User: How does this nanobody sit on its target, a Sphingobacteriaceae sensor of an ECF-type sigma factor?

Target: MKKWIFSTLLYLSVFVTVPAAAQHENKHIDAVKIEFLTKKLDLSPEEAQKFWPVYHNYQREMISIFKERRRARQLQKEANTPPDELKFETRILETKKRYRKEFQDVLPAQKADLVFPAEREFREWLINQLRERRQHP

Starting nanobody, numbered sequentially: QVQLVESGGGLVQPGGSLRLSCVASGFTSSLYVMNWFRQAPGKEREFVAGVLGSVDITYYADSVKGRFTVSRDDAKNTVYLQMNSLKPEDTGVYYCKRSDPLTKLNLWGQGTQVTVSS

Predicted structure:
Amino acid sequence: MKKWIFSTLLYLSVFVTVPAAAQHENKHIDAVKIEFLTKKLDLSPEEAQKFWPVYHNYQREMISIFKERRRARQLQKEANTPPDELKFETRILETKKRYRKEFQDVLPAQKADLVFPAEREFREWLINQLRERRQHP
Amino acid sequence: QVQLVESGGGLVQPGGSLRLSCVASGFTSSLYVMNWFRQAPGKEREFVAGVLGSVDITYYADSVKGRFTVSRDDAKNTVYLQMNSLKPEDTGVYYCKRSDPLTKLNLWGQGTQVTVSS
Repeated sequence: MKKWIFSTLLYLSVFVTVPAAAQHENKHIDAVKIEFLTKKLDLSPEEAQKFWPVYHNYQREMISIFKERRRARQLQKEANTPPDELKFETRILETKKRYRKEFQDVLPAQKADLVFPAEREFREWLINQLRERRQHP
Repeated sequence: QVQLVESGGGLVQPGGSLRLSCVASGFTSSLYVMNWFRQAPGKEREFVAGVLGSVDITYYADSVKGRFTVSRDDAKNTVYLQMNSLKPEDTGVYYCKRSDPLTKLNLWGQGTQVTVSS
């Protein structure tokens, strides 16, 4: 429960200069994402039961990488040195490749292959909603 | 076929209240965002308030926070904007907009005029 709250906050920090409008808790955005993915992938109750534990493990690993990258960027900014971005890009790609196979183990291949495209679609929709709410100074 | 219809605008004195309605018909998804925007003469359209329909999360522009409230009635497929303590600067055409991520629909209502003047 608490780890997922940190998950949601990490995703929002990537996408959001929050306007001075209402601030909303990141756990609610995660709930919307879950509903979106369930419907977009057309998950049956049996498929959902197998998929979500794997997806949450994937999220946990990705959040760990993003946290480490944020800390490294901050330290390198303070030291006025270039960040080591390639290290983190490599780890992100390797993690996604591993989880693609794990999704294929628990979903039909057609649905498993849609997990990352569906995530991207949700992220783009969310960014657009936040952009539309942005007030001009 | 899909429709958004606003109503409830009018002329009111400063300090007064109005309740706007946005009725949605023909939509098949419960996953949506419904936002209220307004546009004063000679100004750009600006965000006022909104709600995520599936989880009832609301958010507000700073200029209306504490005075305006978004609510919804799913049985009537309606989103409301309760506007209290109205000021002349709240004058404008108010639009509702619905965005459904699963169907990719993005629709605007026709607008309803709100005028706050003494």

Expert: All structures and outcomes here are computed predictions, with no binding measurements behind them. The nanobody spans two helical stretches. On one, its L31, L52, V55, I57 and L102 cover the target's H28 to K40. On the other, its V33, F47, Y59, K97 and S99 meet the target's W125 to R133.

User: Is P101F a predicted upgrade over the parent sequence, the best design so far?

Expert: No, a large downgrade. In CDR3, P101 nestles against the target's F36 and W125, while the mutant has no reliable placement. Phenylalanine may be too bulky, and it lacks proline's backbone rigidity.

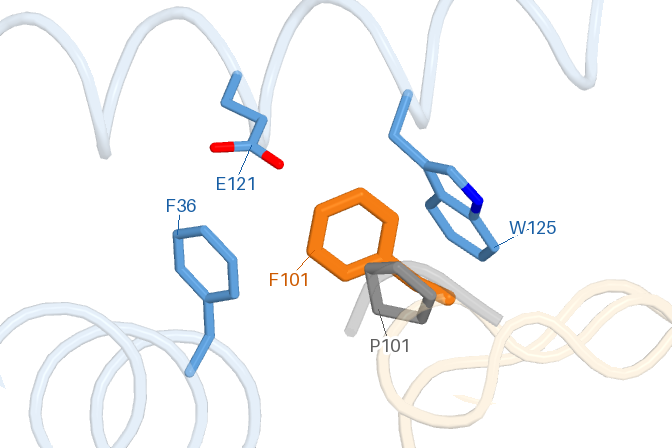
P101F near target F36, E121 and W125, with the old side chain gray, the new orange and target residues blue. Only one of the repeated predictions is pictured each time, with dashes for its possible hydrogen bonds; a bond that most other predictions lack is treated as absent in the text.

User: Could T58N with K97T weaken the interaction?

Expert: Yes, severely, the prediction says. T58 in CDR2 has no lasting contact, but K97 in CDR3 forms a salt bridge with the target's E132. The mutant's position is uncertain. I suspect the lost charge, though this round cannot separate the mutations.

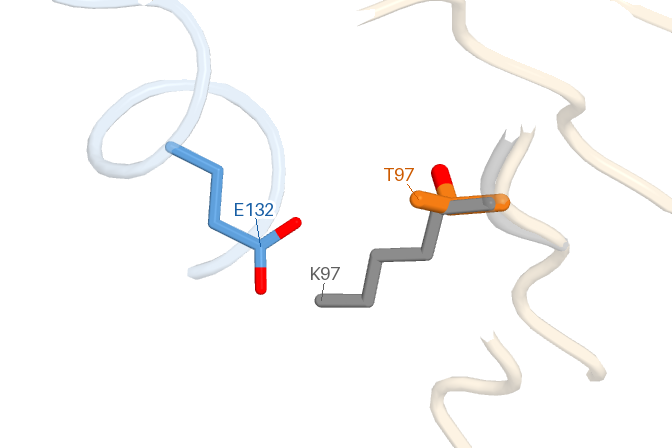
K97T overlaid on the parent pose, beside target E132.

User: Is binding worse or better with I57R and Y59N?

Expert: Much worse, as modelled. In CDR2, I57 rests on the target's H28, and Y59 both lies against and hydrogen-bonds to its R133. No dependable pose remains, and either mutation could be responsible.

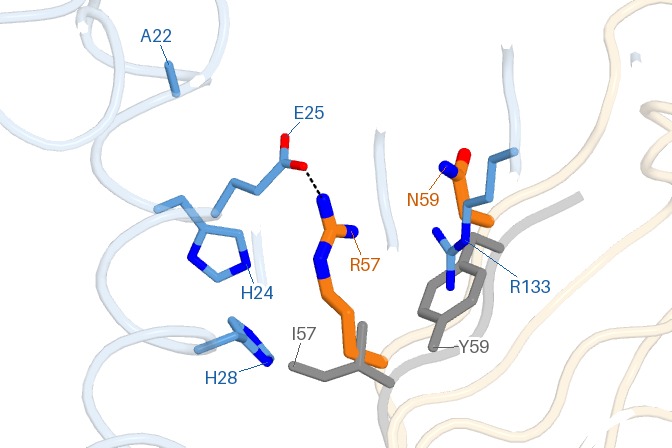
I57R and Y59N with target A22, H24, E25, H28 and R133.

User: Does binding survive K97S intact?

Expert: No, it is predicted to weaken sharply, leaving the docking unresolved. Serine, like threonine, is short and uncharged, so the salt bridge to the target's E132 probably matters in itself.

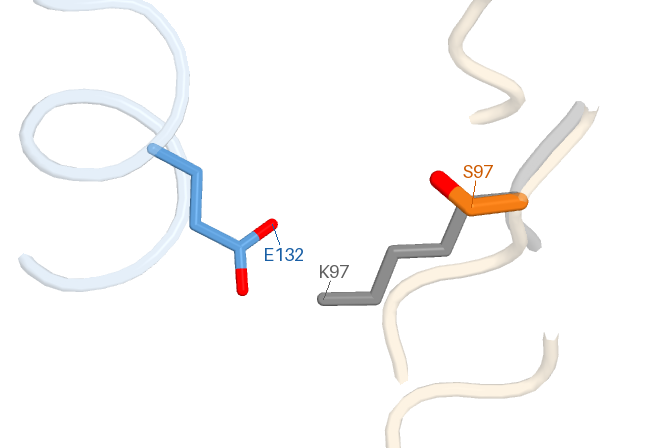
K97S overlaid on the parent pose, beside target E132.

User: In your opinion, do S54N and T58Y push affinity up or down?

Expert: Neither direction, going by the prediction. Asparagine takes over serine's hydrogen bond to the target's E35, and position 58 still makes no regular contact. The parent sequence stays.

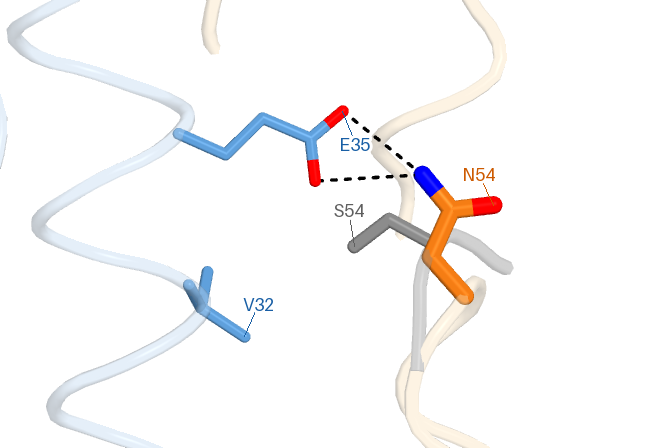
S54N with target V32 and E35.

User: Is N35A an upgrade?

Expert: No, a predicted downgrade, with an uncertain pose. N35 in CDR1 only grazes the target's Q129 and E132, so contacts explain little. It might support the surrounding loops.

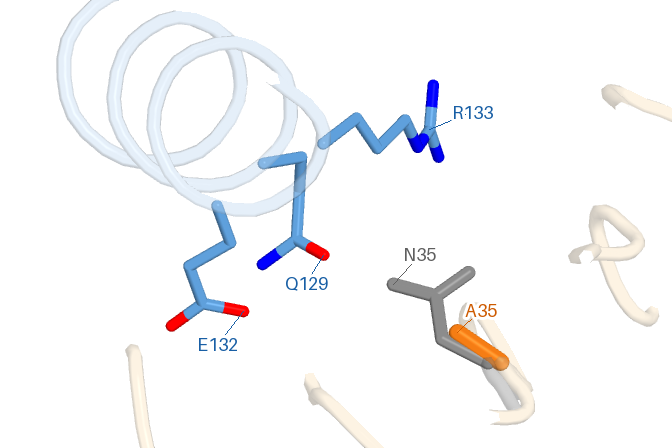
N35A overlaid on the parent pose, near target Q129, E132 and R133.

User: Could Y59S weaken the interaction?

Expert: Yes, that is expected, and the mutant cannot be placed reliably. Serine keeps a hydroxyl but probably lacks the reach and flat surface that tyrosine offers the target's R133.

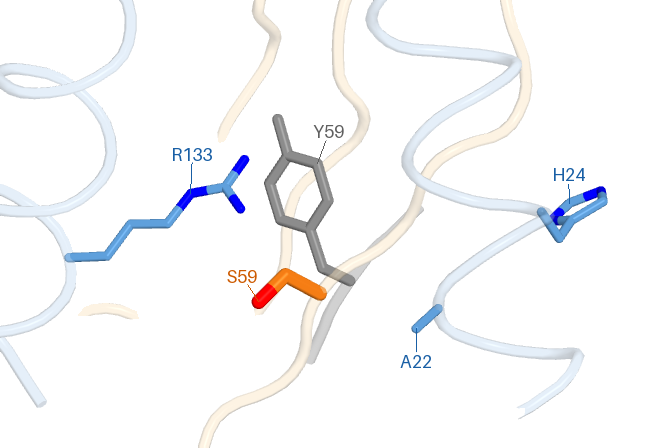
Y59S with target A22, H24 and R133.

User: Is binding worse or better with K104T?

Expert: Worse, computationally. K104 in CDR3 just brushes the target's E121, and threonine makes no consistent contact. Weak charge attraction might be lost, but the contacts hardly account for the drop.

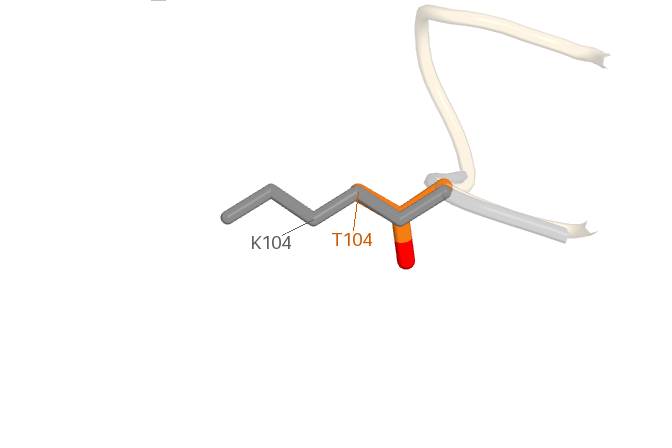
K104T, with the old binder overlaid on the new pose and no target residue close enough to draw.

User: Does binding survive D56G intact?

Expert: Yes, and it is predicted to improve, so D56G enters the parent sequence. Neither residue holds a contact with the target. Glycine may let CDR2 bend more comfortably, or removing the negative charge may help.

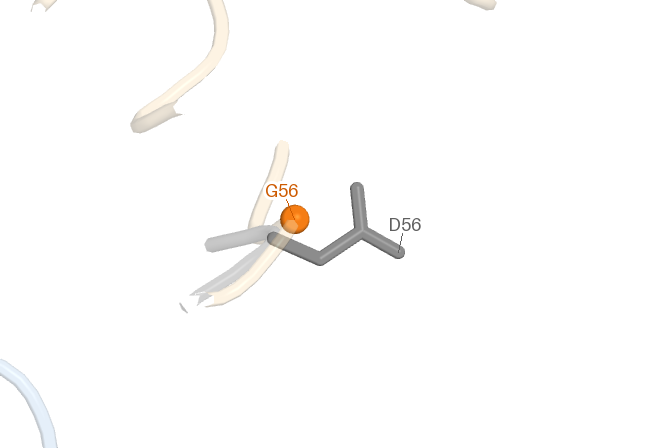
D56G, with no target residue close enough to draw.

User: Would you say Y59L pushes affinity up or down?

Expert: Far down, in the model. In this parent sequence, Y59 leans on the target's R133 without the hydrogen bond, and leucine yields no trustworthy pose. Hydrophobic bulk seems insufficient where an aromatic ring can lie against arginine.

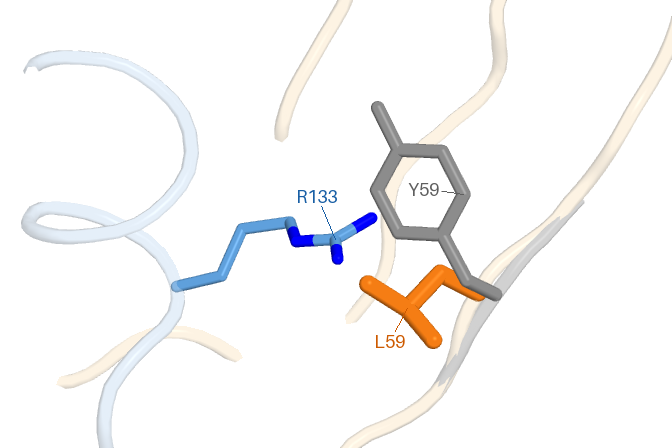
Y59L overlaid on the parent pose, beside target R133.

User: Are L52I and V55L together an upgrade?

Expert: No, a large predicted downgrade. In CDR2, L52 touches the target's V32, and V55 now touches its H28. Both mutations stay hydrophobic, yet the pose becomes doubtful. Shape may be critical, though neither can be blamed individually.

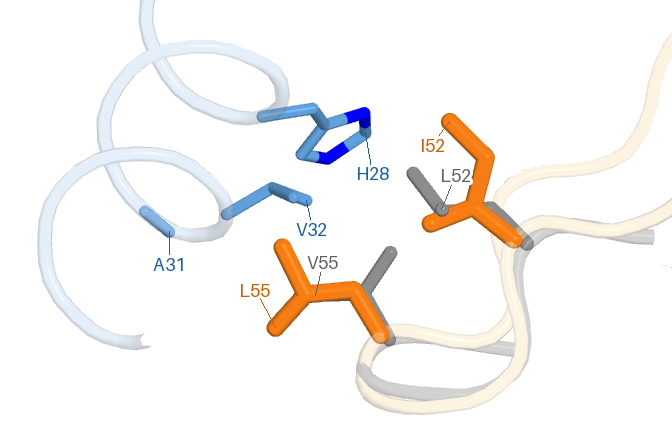
L52I and V55L with target H28, A31 and V32.

User: Could V55S weaken the interaction?

Expert: Yes, greatly, by prediction. Serine scarcely reaches the target's H28. Elsewhere, the binder's V33 leaves the target's Q129, and S99 loses its hydrogen bonds to W125 and Q129, although K104 gains a salt bridge to E121. Valine's nonpolar contact may help seat the whole nanobody.

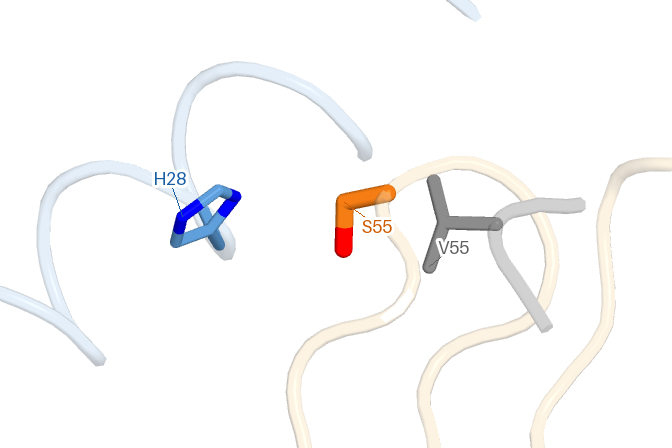
V55S beside target H28.

User: Is binding worse or better with L31I?

Expert: Better, as computed, and the parent sequence takes it up. In CDR1, leucine touches the target's V32, E35 and F36, while isoleucine keeps only E35 and F36. Contacts don't explain the gain, but branching nearer the backbone might steady the loop.

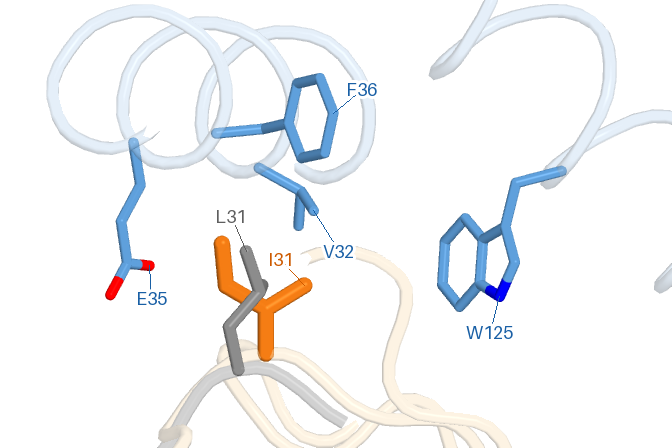
L31I with target V32, E35, F36 and W125.

User: Does binding survive M34V with I57Y intact?

Expert: Yes, with a predicted improvement, and both join the parent sequence. Position 34 in CDR1 stays out of the interface. Y57 extends isoleucine's contact with the target's H28 to H24 and E25. The binder's L52 also gains the target's H28 and I29, S54 regains its hydrogen bond to E35, and K104 moves away from the like-charged K40. The broad ring is a plausible cause, but M34V may contribute.

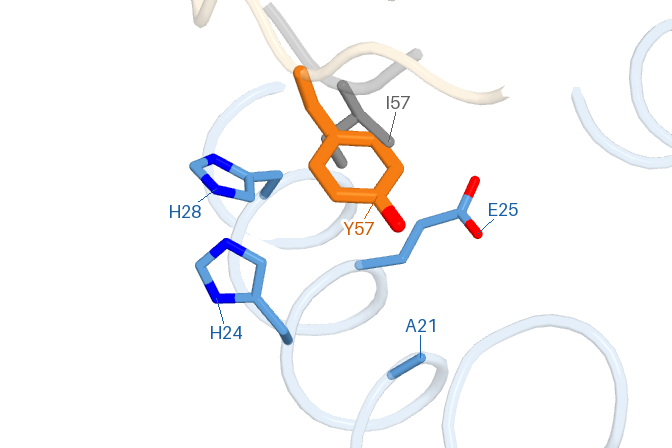
I57Y with target A21, H24, E25 and H28.

User: What is your view on L102N: affinity up or down?

Expert: Down, the prediction suggests. L102 in CDR3 covers the target's F36, K39 and K40. Asparagine retains only F36, though the binder's I31 picks up K39. Leucine probably suits the lysines' hydrocarbon stems better.

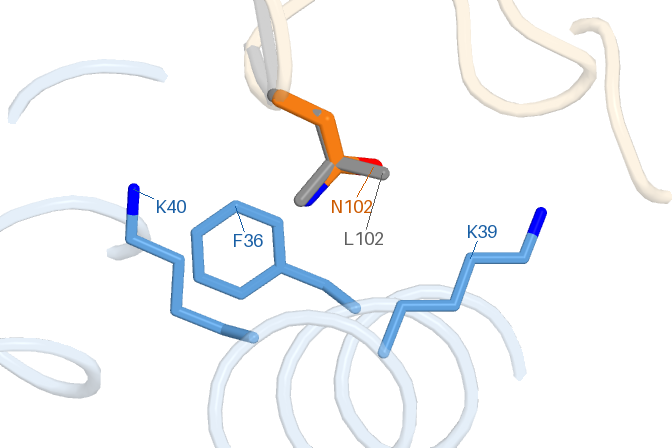
L102N with target F36, K39 and K40.

User: Are Y57G and Y59W together an upgrade?

Expert: No, a modelled downgrade. Glycine gives up the target's H24 and E25 and hardly meets H28, while tryptophan still lies against R133. The binder's F37 gains the target's E132, but L52 loses I29 and K104 again nears K40. Losing the ring at 57 may be the main cost, though tryptophan's own effect is unknown.

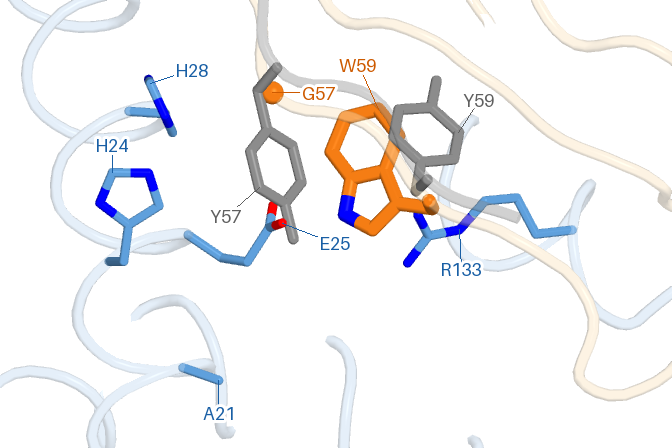
Y57G and Y59W with target A21, H24, E25, H28 and R133.

User: Which design comes out best?

Expert: The one carrying L31I, M34V, D56G and I57Y. It is predicted to bind far better than the start, with a confidently modelled interface.

Final nanobody: QVQLVESGGGLVQPGGSLRLSCVASGFTSSIYVVNWFRQAPGKEREFVAGVLGSVGYTYYADSVKGRFTVSRDDAKNTVYLQMNSLKPEDTGVYYCKRSDPLTKLNLWGQGTQVTVSS

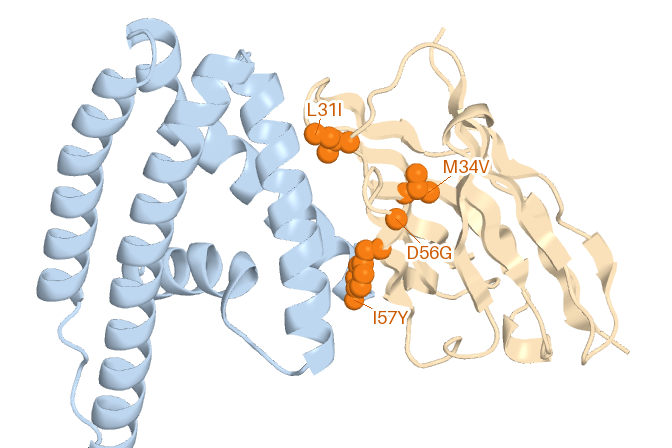
The final complex, with the target pale blue, the binder pale orange and changed side chains as orange spheres.

User: What does this target want from a binder?

Expert: The predictions favor nonpolar cover along the first helical stretch: I31 and L102 around the target's F36, L52 and V55 around its H28 and V32, and probably a broad ring at 57 reaching H24 and E25. Compact P101 fits against the target's F36 and W125.

On the second stretch, they favor positive K97 opposite the target's E132 and aromatic Y59 against its R133. In the final model, the binder's S99 hydrogen-bonds to W125 and Q129, and its S30 and S54 to E35 on the first stretch. Despite little direct contact, G56, N35 and K104 are also preferred.

They disfavor a bulky ring at 101, short neutral residues at 97, serine or leucine at 59, small polar replacements at 55 or 102, and reshaping 52 and 55 together.